Target, a carboxypeptidase-like regulatory domain-containing protein from Filimonas zeae (possibly one domain of it): MLSGHVTTIYGAPLAGVQVNVVGYNLQTYTDGQGFYLFTNVPAAATKLFFNFIGYYPYEYLLNPFSHIYNLEMEWYTDEEWIFGSKKNNLVN

Starting design, an 85-residue helical minibinder: MSKEEFKKLSPEAQKAFIELEADFLKSLMLIVYLEKTDKEKYEEYKELYKELLRAFKEFLARGNISNEEFVEFVSKLIAALKAMQ

Here is the predicted structure of the unmutated complex.
Amino acid sequence: MLSGHVTTIYGAPLAGVQVNVVGYNLQTYTDGQGFYLFTNVPAAATKLFFNFIGYYPYEYLLNPFSHIYNLEMEWYTDEEWIFGSKKNNLVN
Amino acid sequence: MSKEEFKKLSPEAQKAFIELEADFLKSLMLIVYLEKTDKEKYEEYKELYKELLRAFKEFLARGNISNEEFVEFVSKLIAALKAMQ
């Protein structure tokens, strides 16, 4: 079981953030309090990937001693990231 | 704006900034939806979003901004963002 909370760097919860177990076609979304939960995660999984429109994506390495991964996401205000050639978050 | 700049804001100004960030996000989500459903509105709202974002960035870059001035300016941006939602 893996869980955590996703907020802005200012502490505001972020709802609707896509959280992916890299390599396993396994994803969930944060709720209104920024909470996400995976009830079952493959033992071989090594990474979570966080993706949200308007925020820099983030990759978290899993370790055997933690089942809680909290993230503060940073809003990007660069137009190239929002609408330009670097808009990898807008598809979601 | 940095965490340290945010911490120096009054509680009212902090609340206003958090709401501003939330309204930018809501408008951006609508714009992404419009890209696939109404291309003409997409282009219009995209340009407005960019204009509001630039206005905020220019406001912050000015410096010497009081808490009262910050709340007043941010409230105008919030109203403009809400109008496109």
């Amino acid at each position: 079981m893996l869980s955590g909370h996703v907020t802005t760097i200012y502490g505001a919860p972020l709802a609707g953030v896509q959280v992916n177990v890299v390599g396993y076609n396994l994803q969930t979304y944060t709720d209104g309090q920024g909470f996400y939960l995976f009830t079952n995660v493959p033992a071989a999984a090594t990474k979570l990937f966080f993706n949200f429109i308007g925020y820099y994506p983030y990759e978290y390495l899993l370790n055997p001693f933690s089942h809680i991964y909290n993230l503060e996401m940073e809003w990007y205000t660069d137009e190239e990231w929002i609408f330009g050639s670097k808009k990898n978050n807008l598809v979601n | 704006m940095s965490k340290e700049e945010f911490k120096k804001l009054s509680p009212e100004a902090q609340k206003a900034f958090i709401e501003l960030e939330a309204d930018f996000l809501k408008s951006l989500m609508l714009i992404v939806y419009l890209e696939k459903t109404d291309k003409e509105k997409y282009e219009e709202y995209k340009e407005l979003y960019k204009e509001l974002l630039r206005a905020f960035k220019e406001f912050l870059a000015r410096g010497n901004i009081s808490n009262e001035e910050f709340v007043e300016f941010v409230s105008k941006l919030i109203a403009a963002l809400k109008a496109m939602q």

The site is mostly loops, presenting target Y10, F52, I53, Y55 and W75 to T77, plus a short helix bearing E79, I82 and F83. The binder's first helix sits by target Y10, its second runs across the site, and its third meets the target's helix. All structures here are computed, and the binding outcomes are predictions drawn from them, not measurements. Each step alters the template, meaning the best design so far. Residues are the binder's unless marked as the target's.

## Step 1: F17V, L25W, R54W

F17 rests on target Y10, L25 lies against target F52 and I53, and R54 forms a salt bridge with target E79. Predicted binding is about the same, so the template stays.

V17 still reaches target Y10. W25 touches target F52 and Y55 and hydrogen bonds to the target I53 backbone, while W54 has no lasting contact. Either the salt bridge matters little or the other changes offset its loss.

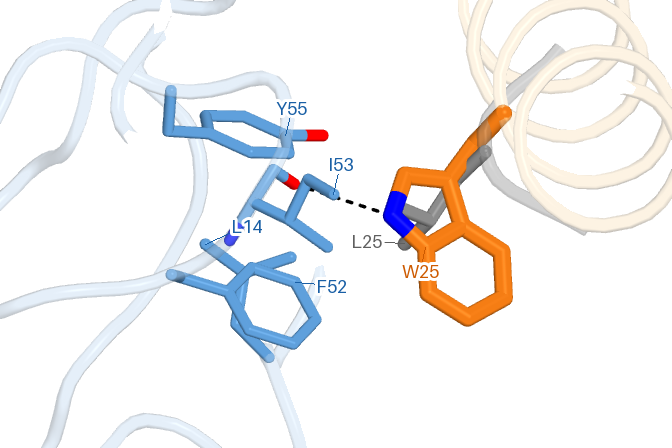
L25W beside target F52, I53 and Y55, with the old side chain gray, the new one orange and target residues blue. Only one of the repeated predictions is pictured each time, with dashes for its possible hydrogen bonds; some don't hold up in repeat predictions, and the text doesn't count them.

## Step 2: F24H, L28I, M29K

F24 sits on target W75, L28 touches target I53, I82 and F83, and M29 only grazes target I53. The result is a better predicted binder and becomes the template.

H24 keeps target W75, adds target T77 and hydrogen bonds to the target Y76 backbone. I28 fits against target I53, G54 and I82, and K29 reaches target I53 and N92. Histidine plausibly suits this spot by offering both a flat ring and a polar nitrogen, but the three changes share the credit.

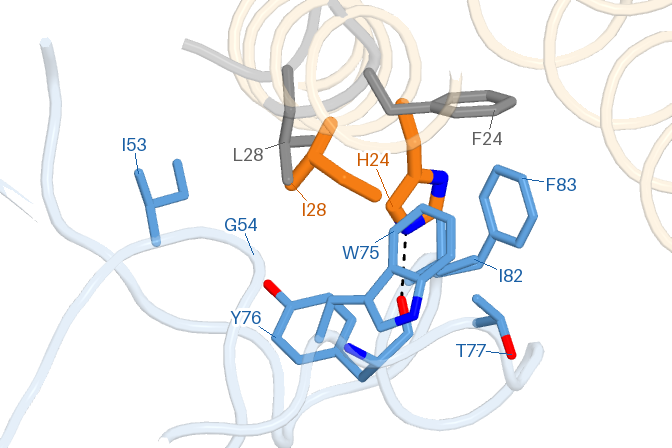
L28I and F24H among target I53, G54, W75, Y76, T77 and I82.

## Step 3: K3I

K3, in the first helix, pairs with target E72. Predicted affinity decreases sharply, and the change is dropped.

The model no longer places the binder with confidence. Isoleucine cannot balance a glutamate's charge, so the salt bridge probably helps anchor this end of the interface.

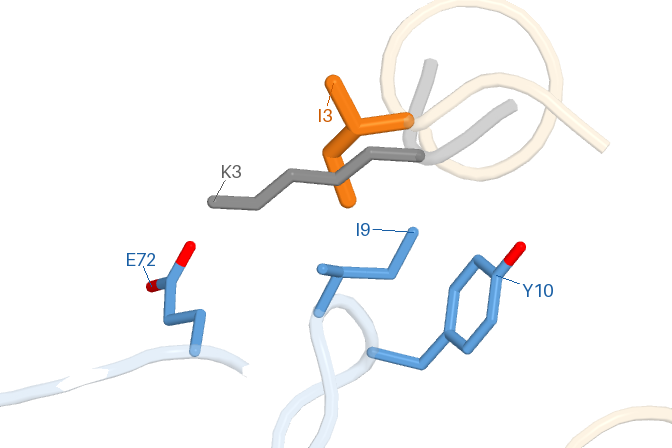
K3I near target I9, Y10 and E72.

## Step 4: L20M, H24I, K50Y

L20 brushes target W75, H24 contacts target W75 to T77, and K50 lies along target E79 and F83. Together the changes are predicted to impair binding severely, and none is kept.

No reliable complex emerges. Isoleucine cannot make the histidine's hydrogen bond, and tyrosine removes a positive charge beside target E79. Either could be responsible.

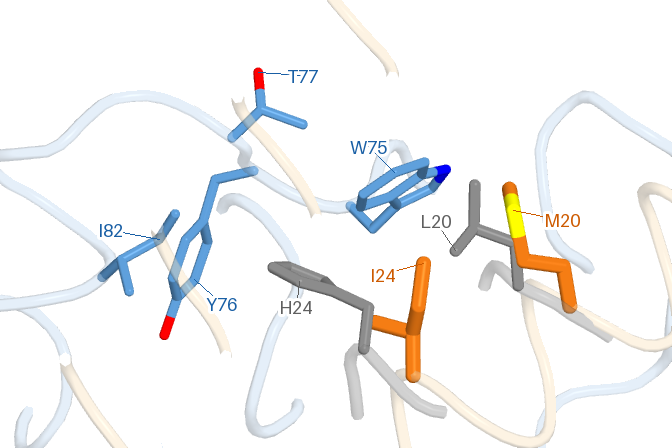
H24I and L20M by target W75, Y76, T77 and I82.

## Step 5: E21D, E35G, K50E

E21 nestles among target T8, Y10, Y55 and W75, hydrogen bonding to that Y55. E35 pairs with target K87, and K50 touches target E79 and F83. This is a large predicted loss, so the template holds.

The binder's position becomes uncertain, and each change is suspect. Aspartate may be too short to reach target Y55, glycine removes a salt bridge and tends to weaken helices, and E50 could repel target E79.

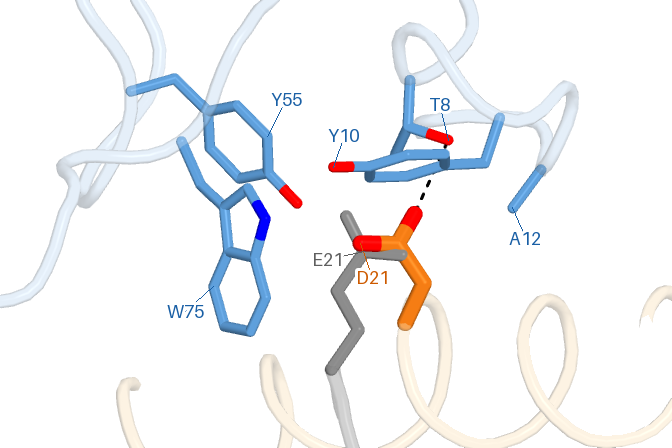
E21D with target T8, Y10, Y55 and W75.

## Step 6: F17I, I28L, K29M

F17 now touches target Y10 and W75, I28 meets target I53, G54 and I82, and K29 meets target I53 and N92. Predicted affinity hardly moves, and the template is retained.

I17 keeps only target Y10 and L28 only target I53, while M29 lies on target F52 and I53. L20 settles onto target W75, and H24 loses its hydrogen bond. Restoring the starting residues at 28 and 29 is tolerated here, which hints that position 24 mattered in step 2, though F17I clouds the comparison.

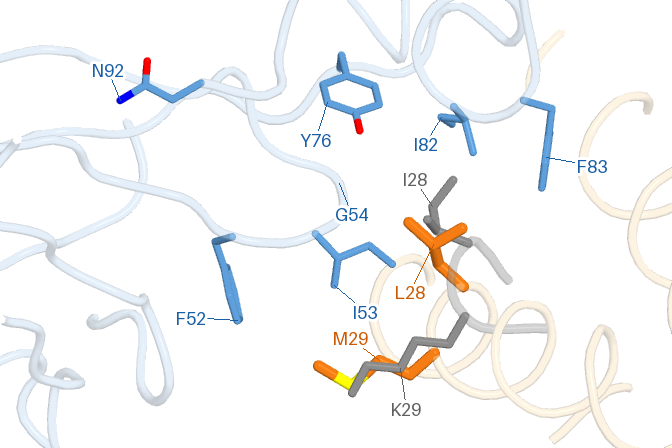
I28L and K29M near target F52, I53, G54, I82 and N92.

## Step 7: L25F, V32M, K57H

L25 contacts target I53, V32 contacts target K87, and K57 hydrogen bonds to the target T77 backbone. The variant is a far poorer predicted binder and is set aside.

Its docking is too uncertain to read. Bulk at 25 is an incomplete explanation, since tryptophan was accommodated in step 1. Methionine may crowd position 32, or histidine may fall short of the backbone that lysine reaches.

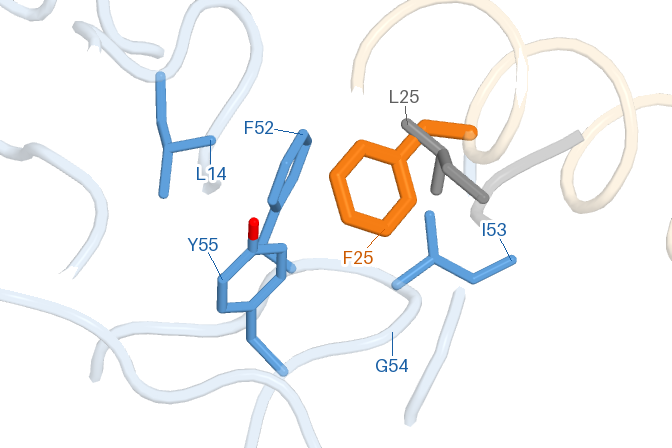
L25F next to target F52, I53, G54 and Y55.

## Step 8: F6I, E35K, K50S

F6 leans on target Y10, E35 pairs with target K87, and K50 runs past target E79 and F83. Predicted binding is much weaker, and all three are discarded.

There is no trustworthy placement to inspect. K35 would face a like charge, serine lacks lysine's reach, and isoleucine gives up an aromatic contact, so the damage may be shared.

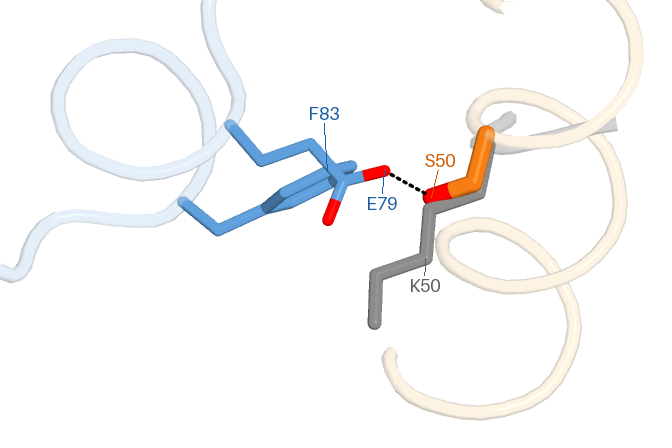
K50S beside target E79 and F83.

## Step 9: I18A, I28L, K46R

I18 touches target Y10, I28 sits against target I53, G54 and I82, and K46 rests on target F83. Predicted affinity falls steeply, leaving the template in place.

The model finds no convincing arrangement. Leucine at 28 was acceptable in the starting design and in step 6, so suspicion falls more on the trimmed side chain at 18 or the broader arginine tip at 46.

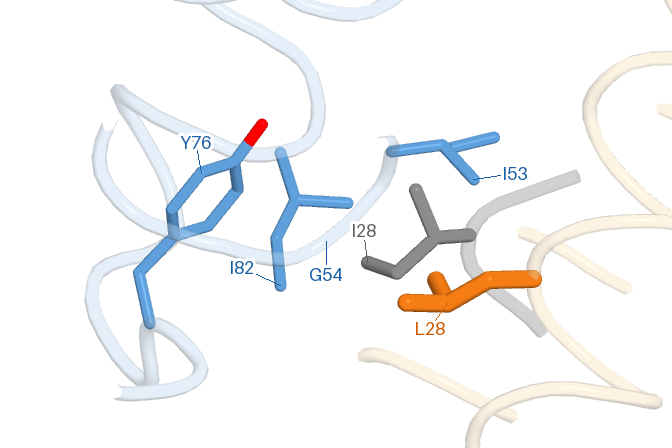
I28L among target I53, G54, Y76 and I82.

## Step 10: D23L, I31V, L60M

I31 contacts target F83, whereas D23 and L60 have no persistent target partner. The set is predicted to impair binding and is not kept.

V31 still touches target F83, and L23 and M60 remain off the interface. Elsewhere, M1 loses its backbone hydrogen bond to target Y10, and L53 gains target T77. Valine may cover the phenylalanine less well, but the contacts give no clear cause.

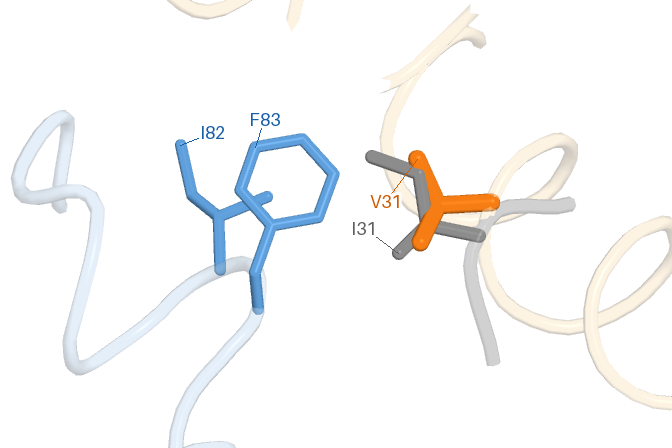
I31V near target I82 and F83.

## Step 11: S2D, I28E, K50F

S2 skims target Y10, I28 fits against target I53, G54 and I82, and K50 touches target E79 and F83. A heavy predicted loss follows, and the template stands.

The binding mode is unresolved. Burying a carboxylate between the target's isoleucines would probably be costly. K50 has also been replaced in several failures, though never alone.

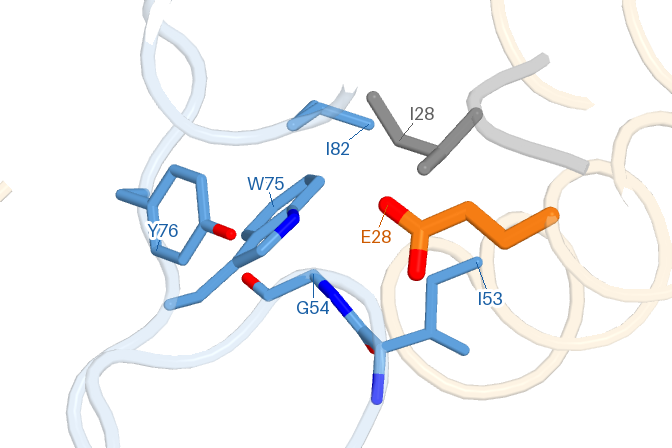
I28E with target I53, G54, W75 and I82.

## Step 12: F17M

F17, in the second helix, touches target Y10 and W75. Predicted binding is much stronger, and this becomes the template.

M17 has the same partners, and L20 now lies against target W75. That L20 contact also appeared in step 6 without a gain, so it is unlikely to be the whole reason. Flexible, unbranched methionine may fit the two rings better than rigid phenylalanine or the branched valine and isoleucine tried earlier.

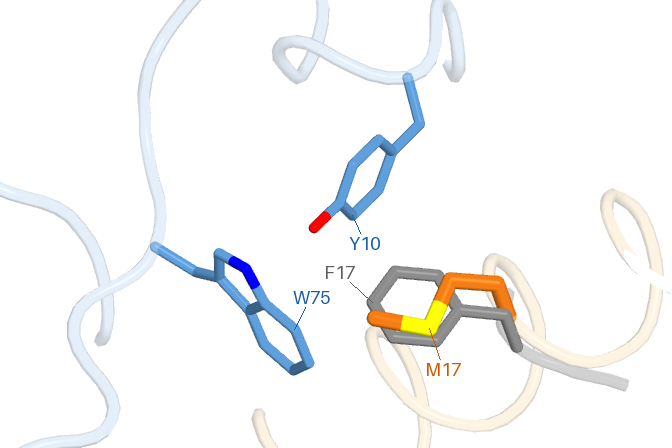
F17M by target Y10 and W75.

## Step 13: K46V

K46, in the third helix, rests on target F83. The variant is a poorer predicted binder, so lysine stays.

V46 still touches target F83, but the second helix loses contacts: H24 with target I82, I28 with target G54 and V32 with target K87. Lysine's long chain may cover the ring better, and valine is also less suited to a helix.

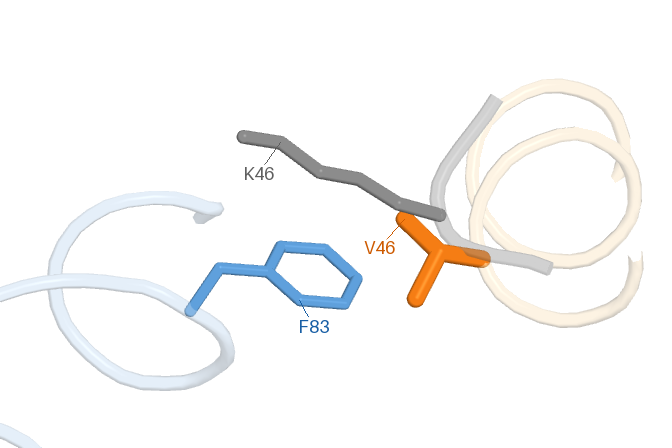
K46V against target F83.

## Step 14: S27N, L52R, A79E

None of these binder residues, in the second, third and fourth helices respectively, has a stable target contact. Predicted affinity increases, and all three enter the template.

The new side chains also stay clear of the target, so contacts do not explain the gain. An effect on the binder's own fold or surface charge is possible. The same contacts disappear as in step 13, which suggests that their loss was not the trouble there.

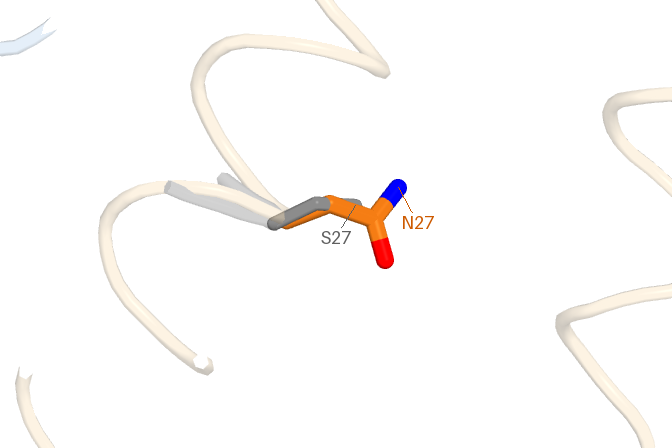
S27N, with no target residue close enough to be drawn.

## Step 15: L20S

L20 makes only glancing contact with target W75 in this template. The change is predicted to weaken binding greatly and is rejected.

S20 likewise just brushes target W75. Y42 loses target F83, while K57 gains a salt bridge to target D78. So small a local difference hardly explains the result, and leucine may instead support the binder's helices or shield the edge of the interface.

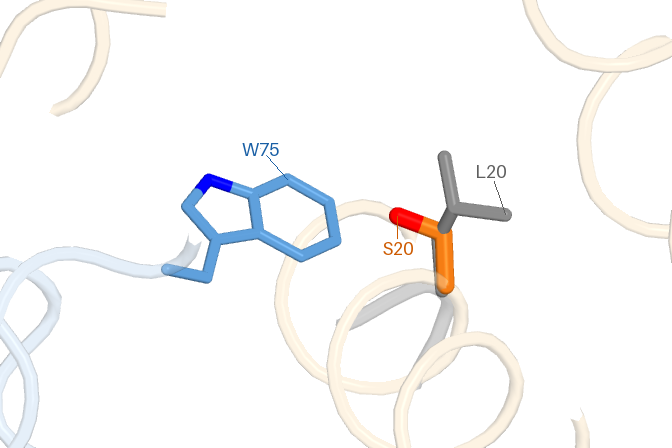
L20S near target W75.

## Step 16: H24Y

H24 lies on target W75 and T77 and hydrogen bonds to the target Y76 backbone. With tyrosine, predicted affinity drops a long way, so histidine remains.

Y24 keeps only target W75. Y42 loses target F83, and L53 loses target I82, despite new contacts from Y49 and K57. The longer side chain probably cannot put its polar group where histidine does, and may displace the neighboring helix.

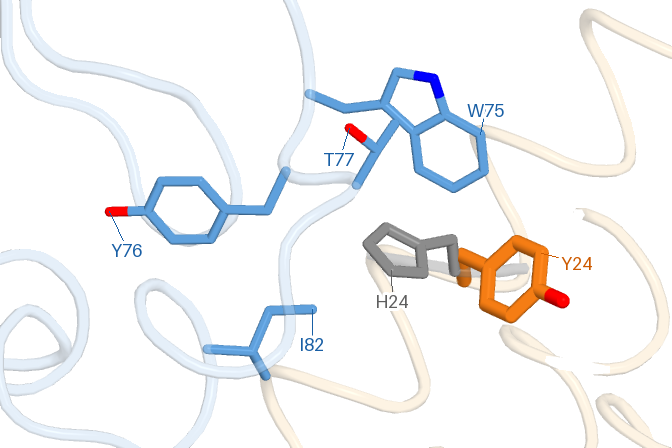
H24Y among target W75, Y76, T77 and I82.

## Step 17: S2A, F6S, L53E

S2 grazes target Y10, F6 rests on it, and L53 contacts target T77 and I82. The outcome is a large predicted loss, and the template is unchanged.

A2 brushes target I9. S6 still touches target Y10 and hydrogen bonds to the target I9 backbone, but E53 has no steady partner. Hydrogen bonds from M1 to target Y10 and E21 to target Y55 also vanish. Trading two hydrophobic side chains for polar ones is the likely cost, though their shares are unknown.

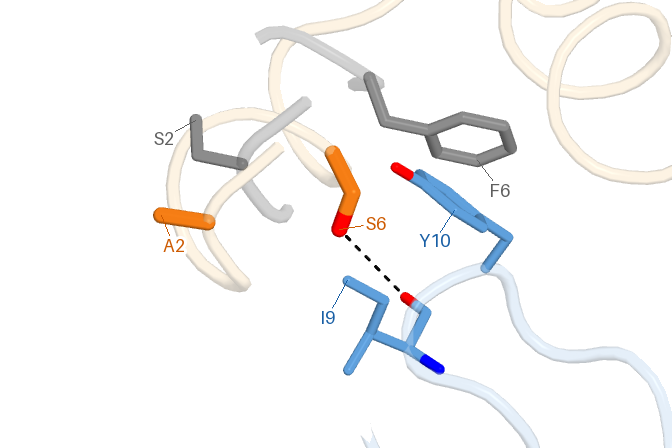
F6S and S2A beside target I9 and Y10.

## What this target wants

The best design is the template from step 14, carrying F17M, F24H, S27N, L28I, M29K, L52R and A79E. It is a far better predicted binder than the start, with a confidently modelled interface.

Final sequence: MSKEEFKKLSPEAQKAMIELEADHLKNIKLIVYLEKTDKEKYEEYKELYKERLRAFKEFLARGNISNEEFVEFVSKLIEALKAMQ

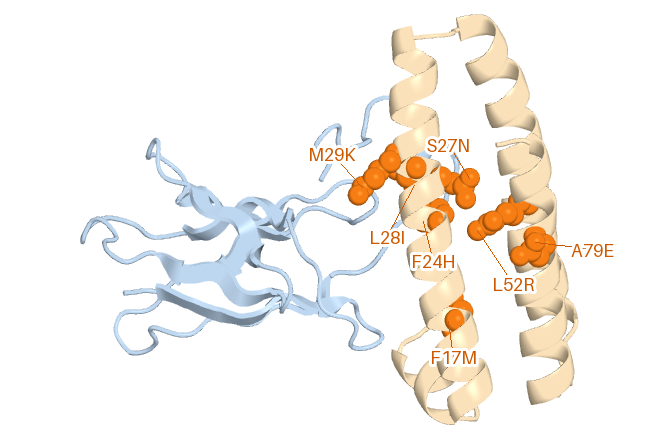
The whole final complex, with the target pale blue, the binder pale orange and side chains that differ from the start as orange spheres.

Single changes give the firmest advice. The predictions favor methionine at 17 against target Y10 and W75, histidine at 24 by the target Y76 backbone, lysine at 3 opposite target E72, lysine at 46 over target F83, and leucine at 20 despite its slight contact. They disfavor I3, S20, Y24 and V46.

Grouped changes give softer support for the rest. The predictions favor keeping F6 on target Y10, E21 within hydrogen-bonding reach of target Y55, and hydrophobic side chains at 25, 28, 31 and 53 along the target's F52, I53, I82 and F83. They also favor E35 opposite target K87 and K50 beside target E79. Avoid putting acids into the hydrophobic patch or placing like charges face to face.